Design review of a nanobody against a Clostridium helix-turn-helix protein

The surface covered by the starting nanobody brings together both ends of the target chain and a loop from its middle, and it mixes nonpolar side chains, glutamates and exposed backbone. The target is a helix-turn-helix domain-containing protein from Clostridium. All structures and outcomes here are computed rather than measured, and real binding may differ.

Target sequence: MYEIELKLKEKRTLAKISQANLAKKCNMTQSYISRIERQLKTPTLKSLENLSNALNIHPCDLLKINKIL

Starting nanobody: EVQLVESGGGLVQAGGSLRLSCAASGSNLSNSIMGWYRQAPGKQRVVVASINSGGTAEYSNSVKGRFTISRDNAKNTVYLQMNSLKPEDTAVYYCWLKEILGRRYWGQGTQVTVSS

Numbering is sequential along each chain and follows no antibody scheme. Each mutant is compared with the parent, the best design up to that point.

Our calculations indicate that I51A/R103L/R104K disfavors complex formation. In the parent's CDR3, R103 hydrogen bonds to the backbone of target R38 and lies against Q39 and L40, while binder R104 forms salt bridges with target E3 and E5. I51 in CDR2 only grazes the target. The mutant cannot be placed reliably, so the loss of the arginine contacts is only a plausible explanation.

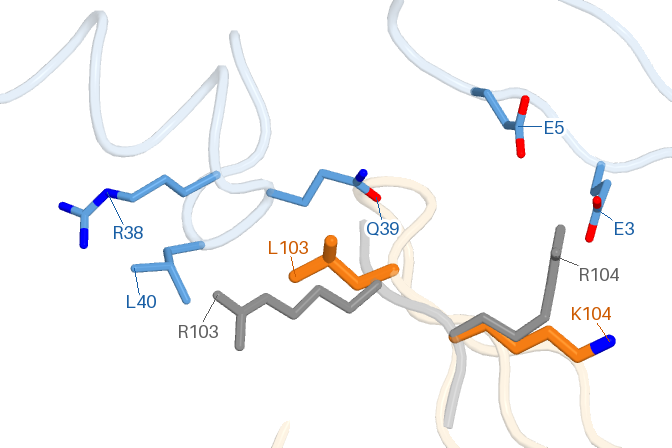
R103L/R104K is laid onto the parent's pose near target E3, E5, R38, Q39 and L40, with old side chains gray, new ones orange and target residues blue. Dashes in these pictures mark polar contacts in a single prediction; the description keeps to bonds found in a majority of the models.

The modeled complex suggests that L101F/G102I/R103K greatly tightens binding. Binder L101 touched target I4 and T42. F101 also reaches E5, L6, P43, L48 and L63, and pairs its backbone with that of target I4. Binder I102 rests on target L40 and K41, where glycine offered no side chain, and K103 trades the arginine's contacts for a backbone hydrogen bond with target Q39. Greater nonpolar burial and backbone pairing probably both help. This mutant becomes the parent.

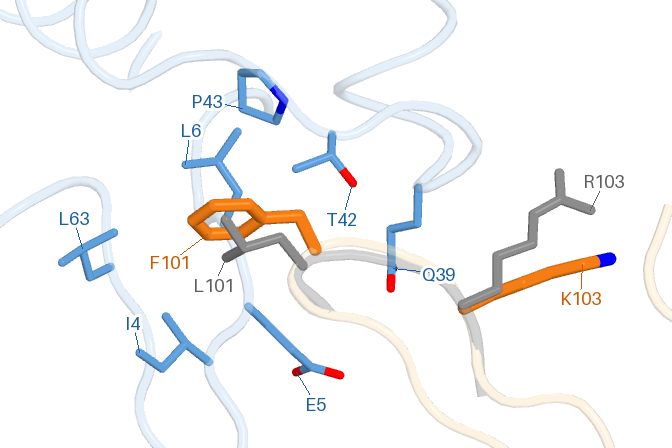
L101F/R103K is shown with target I4, E5, L6, Q39, T42, P43 and L63.

Incorporating I33A/I102N is predicted to reduce affinity sharply. In the parent, I33 of CDR1 sits against target M1 and I68, and I102 against target L40 and K41. No dependable pose emerges for the mutant. Both mutations remove nonpolar surface, and their effects cannot be separated here.

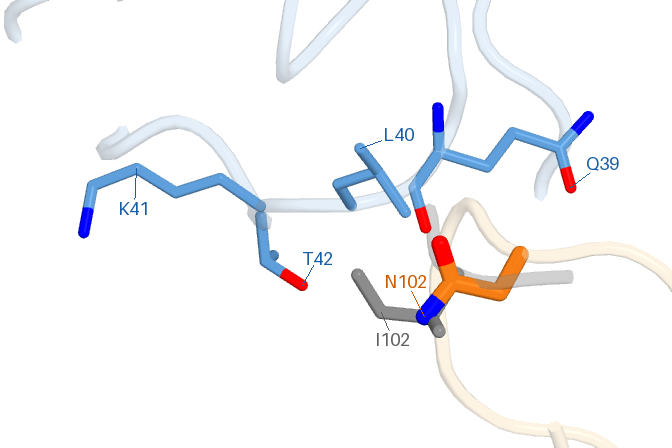
I102N is shown beside target Q39, L40, K41 and T42.

Once S50G/I100H is introduced, the binder is expected to hold the target more tightly. Binder I100 touched target I4 and bonded through its backbone to T42. H100 lies against target E3 and I4 and hydrogen bonds to the I4 backbone, so its polar ring may suit this exposed strand edge. The gain comes despite less contact between CDR2 and target M1, and the loss of F101's contact with target L48. Both mutations are carried forward.

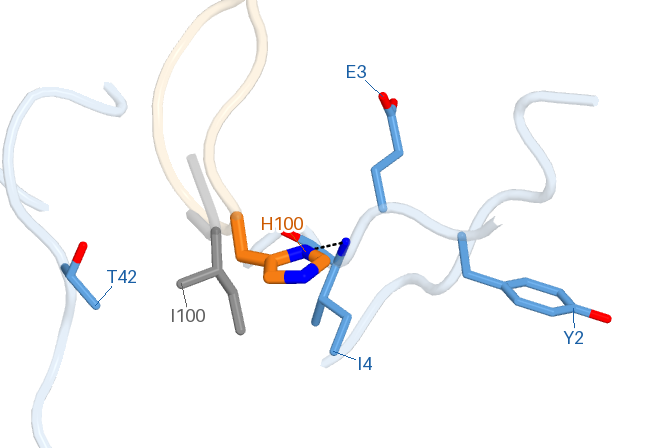
I100H is shown with target Y2, E3, I4 and T42.

Our calculations indicate that K98R/I102G strongly disfavors complex formation. The parent's K98 lies along target E3, and its I102 covers target L40 and K41. The mutant's placement is uncertain. Glycine would give up that cover and make CDR3 more flexible, though the bulkier arginine may also contribute.

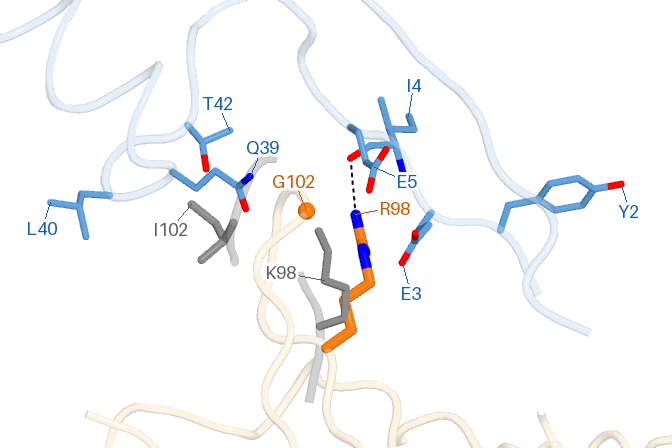
K98R/I102G is shown with target E3, E5, Q39, L40 and T42.

The modeled complex suggests that T56F/Y59R leaves binding essentially unchanged. Before and after, binder position 56 only skims target M1, and position 59 target L69. Neither new side chain appears to find a partner, and the parent is kept.

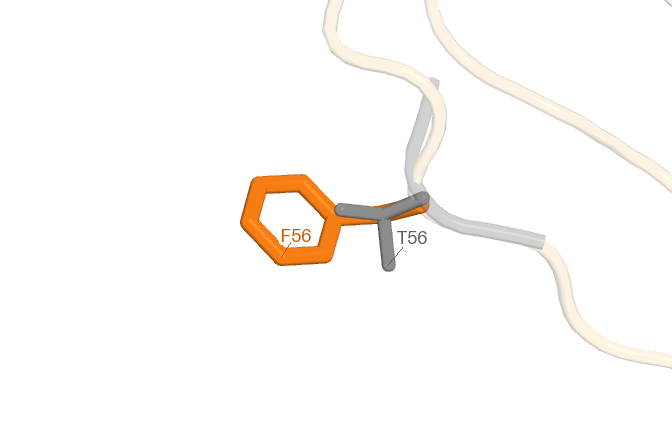
T56F is shown with no target residue close enough to be drawn.

Incorporating H100R/I102V is expected to reduce affinity greatly. The mutations replace the histidine bonded to the backbone of target I4 and shorten the side chain on target L40 and K41. Without a reliable pose the cause is unclear, but a long, flexible arginine may fail to reproduce the ring's fit.

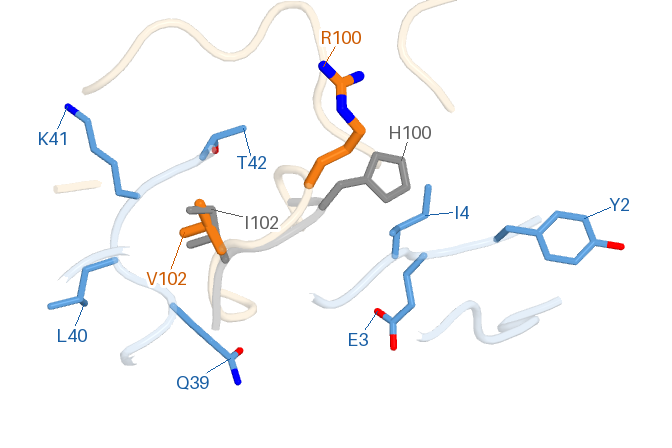
H100R/I102V is shown with target E3, I4, L40 and K41.

With F101Y/R104W in place, the binder is predicted to bind far more loosely. Tyrosine adds a hydroxyl to a ring lodged among target I4, L6, P43 and L63, and tryptophan cannot keep the salt bridge from R104 to target E3. Either could be costly, and no trustworthy pose is available to distinguish them.

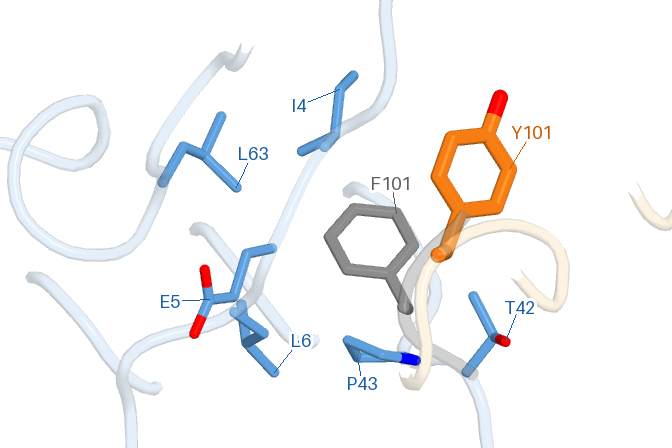
F101Y is shown among target I4, E5, L6, T42, P43 and L63.

Our calculations indicate that H100I/K103R, which restores two starting residues, disfavors complex formation. Binder R103 keeps the backbone bond to target Q39. I100 regains its bond to target T42 but lacks the histidine's contact with E3 and its bond to the I4 backbone. Elsewhere, F101 regains target L48 and I33 leaves target I68. The contacts point to position 100 as the likelier cause.

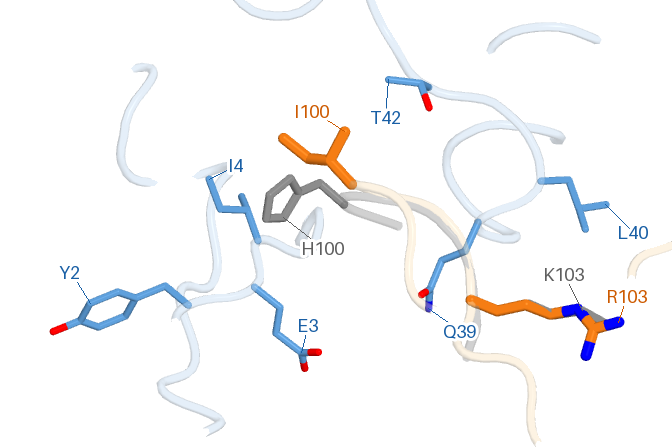
H100I/K103R is shown with target E3, I4, Q39, L40 and T42.

Modeling suggests that H100L/F101L/K103P greatly loosens binding, and it yields no convincing pose. The binder loses the histidine bonded to target I4 and the phenyl ring that reaches target L63. Proline also constrains the backbone where K103 paired with target Q39. Any of these could disrupt the fit of CDR3.

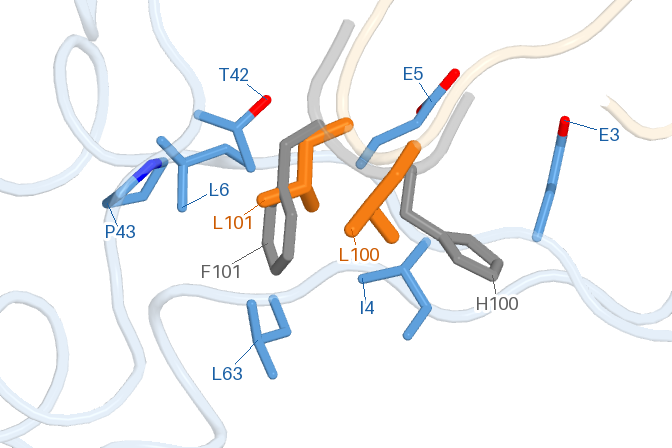
H100L/F101L is shown with target E3, I4, L6, P43 and L63.

Incorporating I51R/Y59W is predicted to reduce affinity. These binder positions remain at the fringe of target M1 and L69, respectively, so the contacts do not explain the result.

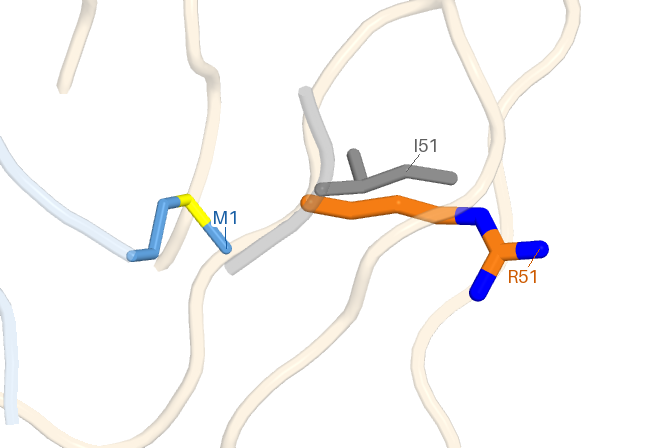
I51R is shown near target M1.

Once I51E/I102Y is introduced, the binder is expected to bind much more loosely. The mutant has no well-defined pose. Tyrosine may be too large for the place I102 occupies on target L40 and K41. Binder I51 hardly meets the target, so any cost of a charge there would probably be indirect.

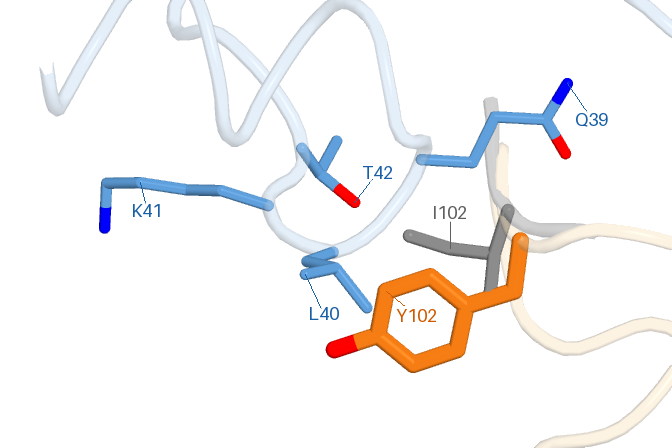
I102Y is shown beside target Q39, L40, K41 and T42.

Our calculations indicate that I33G/E58D favors complex formation. Binder D58 keeps the hydrogen bond to the backbone of target M1 and the contact with L69, but no longer leans on M1. G33 gives up the isoleucine's packing on target M1 and I68, while binder W96 gains contact with M1. The smaller residues may let the target's N-terminus settle against the tryptophan, although neither can be credited alone. This mutant becomes the parent.

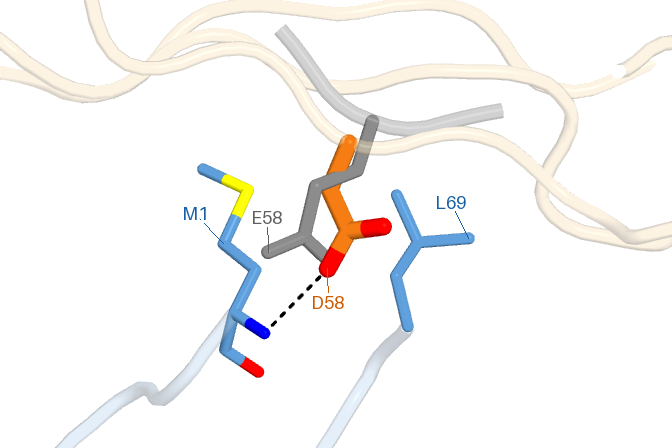
E58D is shown with target M1 and L69.

Modeling suggests that D58K/R104E loosens binding substantially. Both mutations reverse a charge: lysine replaces the carboxylate bonded to the backbone of target M1, and glutamate replaces the arginine paired with target E3. Lost polar contacts and repulsion are reasonable explanations, but the mutant cannot be positioned with confidence.

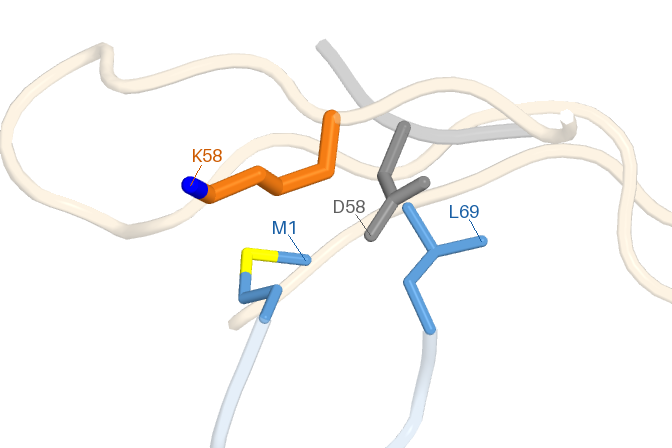
D58K is shown with target M1 and L69.

Incorporating D58E/F101L is predicted to reduce affinity sharply. Binder L101 keeps the backbone pairing with target I4 but loses T42 and L63. Nearby, H100 loses its contact with target E3 and its bond to I4, and K98 loses the salt bridge it makes with target E5 in the parent. E58 still bonds to target M1. The smaller leucine may seat CDR3 less well, though the longer acid could share the cost.

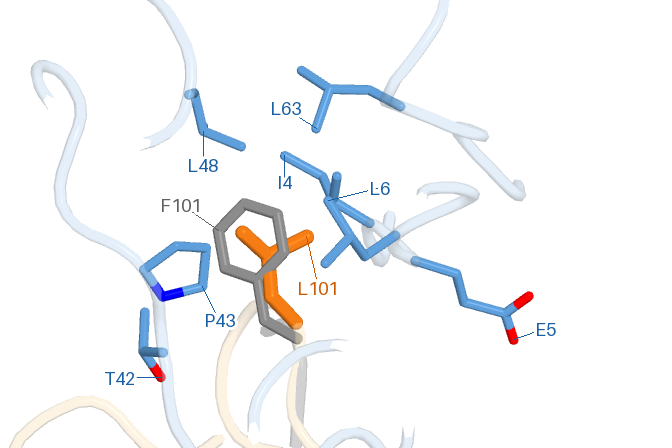
F101L is shown among target I4, L6, T42, P43, L48 and L63.

With Y59A/W96K in place, the binder is expected to bind far more loosely. Binder position 59 stays peripheral, while K96 exchanges the tryptophan's packing on target M1 and I68 for a salt bridge with E3. Other polar contacts shift: R104 replaces K98 as the partner of target E5, and D58 loses its bond to target M1. The new charge pairs apparently cannot make up for a broad nonpolar surface.

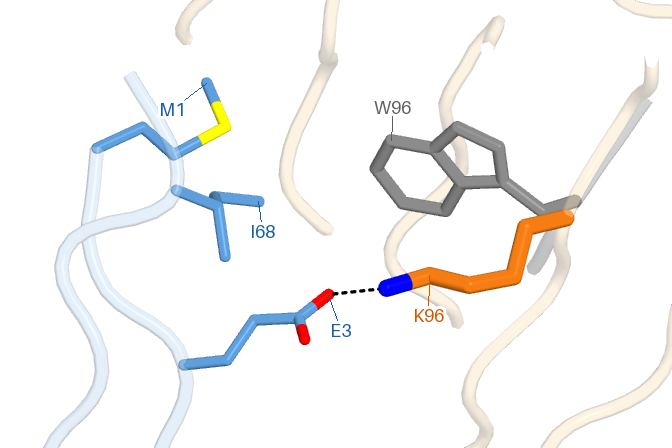
W96K is shown with target M1, E3 and I68.

Our calculations indicate that I102V/K103R is neutral toward complex formation. Binder V102 keeps target K41 but loses L40, and R103 preserves the backbone bond to target Q39. New hydrogen bonds from binder E99 and H100 to target T42 may compensate. This tolerance of valine suggests that H100R was the main liability in H100R/I102V. The parent is kept.

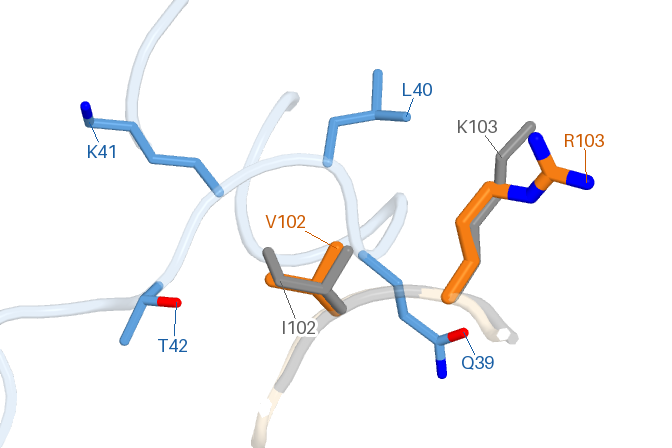
I102V/K103R is shown with target Q39, L40, K41 and T42.

The modeled complex suggests that G33T/F101I greatly loosens binding. Binder I101 neither reaches target L63 nor pairs with the backbone of I4. T33 contacts target M1 while W96 loses it, and the salt bridge from K98 to target E5 disappears. Both mutations may therefore undo earlier gains.

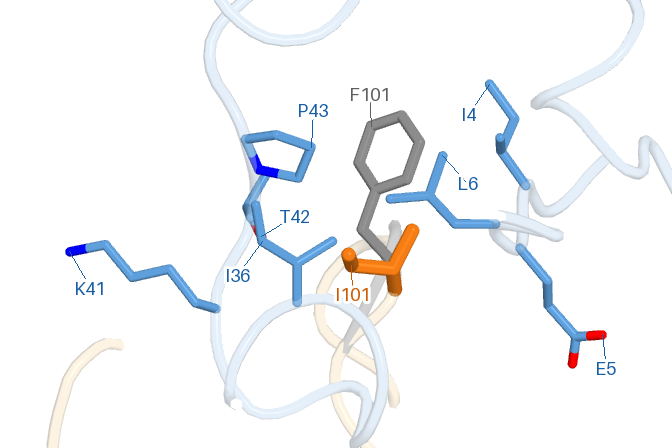
F101I is shown among target I4, E5, L6, T42 and P43.

Incorporating D58G/F101Y is expected to reduce affinity greatly. Binder Y101 leaves target I4 and L63 for I36, Q39 and K41, and hydrogen bonds to the I36 backbone, perhaps because its hydroxyl needs a polar partner. G58 loses the bond to target M1, W96 comes away from target M1 and I68, and K98 no longer pairs with target E5. The losses span the interface and cannot be assigned to one mutation.

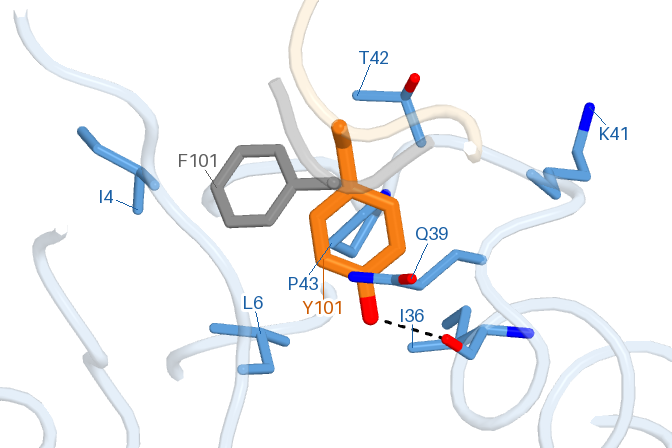
F101Y is shown among target I4, L6, I36, Q39, K41, T42 and P43.

The best design is the parent established by I33G/E58D. It carries I33G/S50G/E58D/I100H/L101F/G102I/R103K and is predicted to bind far better than the starting nanobody, with a confidently modeled interface.

Final sequence: EVQLVESGGGLVQAGGSLRLSCAASGSNLSNSGMGWYRQAPGKQRVVVAGINSGGTADYSNSVKGRFTISRDNAKNTVYLQMNSLKPEDTAVYYCWLKEHFIKRYWGQGTQVTVSS

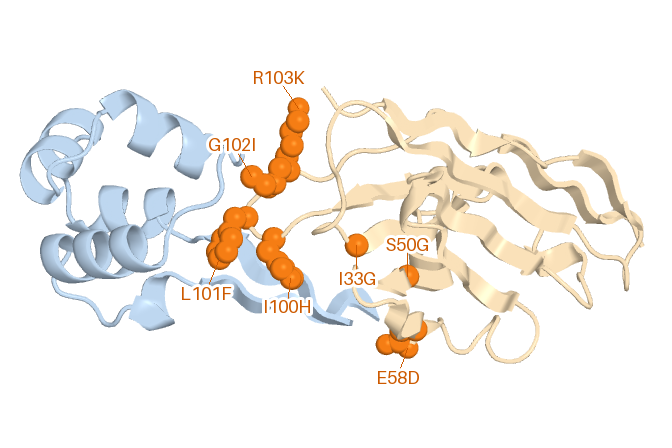
The final complex is shown with the target pale blue, the binder pale orange and the side chains that differ from the start as orange spheres.

The predictions favor a CDR3 that bridges the target's first strand and its Q39 to P43 loop, pairing backbone with both. At its center they favor phenylalanine at binder position 101, among target I4, L6, P43 and L63. Histidine at 100 suits the strand edge, and isoleucine or valine at 102 suits the loop. Position 103 acts through its backbone and appears to accept lysine or arginine. Basic residues at 98 and 104 complement target E5 and E3. Against the target's chain ends, the preferred arrangement is tryptophan at 96 and aspartate at 58, with glycines at 33 and 50 and framework V47 resting on target L69.

The predictions disfavor mutants with leucine, isoleucine or tyrosine at binder position 101, with glycine, asparagine or tyrosine at 102, or with lysine or glycine at 58. The same holds for every tested replacement of I51, W96, K98 or R104, while changes at 56 and 59 show no benefit. All mutations were made in combination, so these preferences for single positions remain inferences.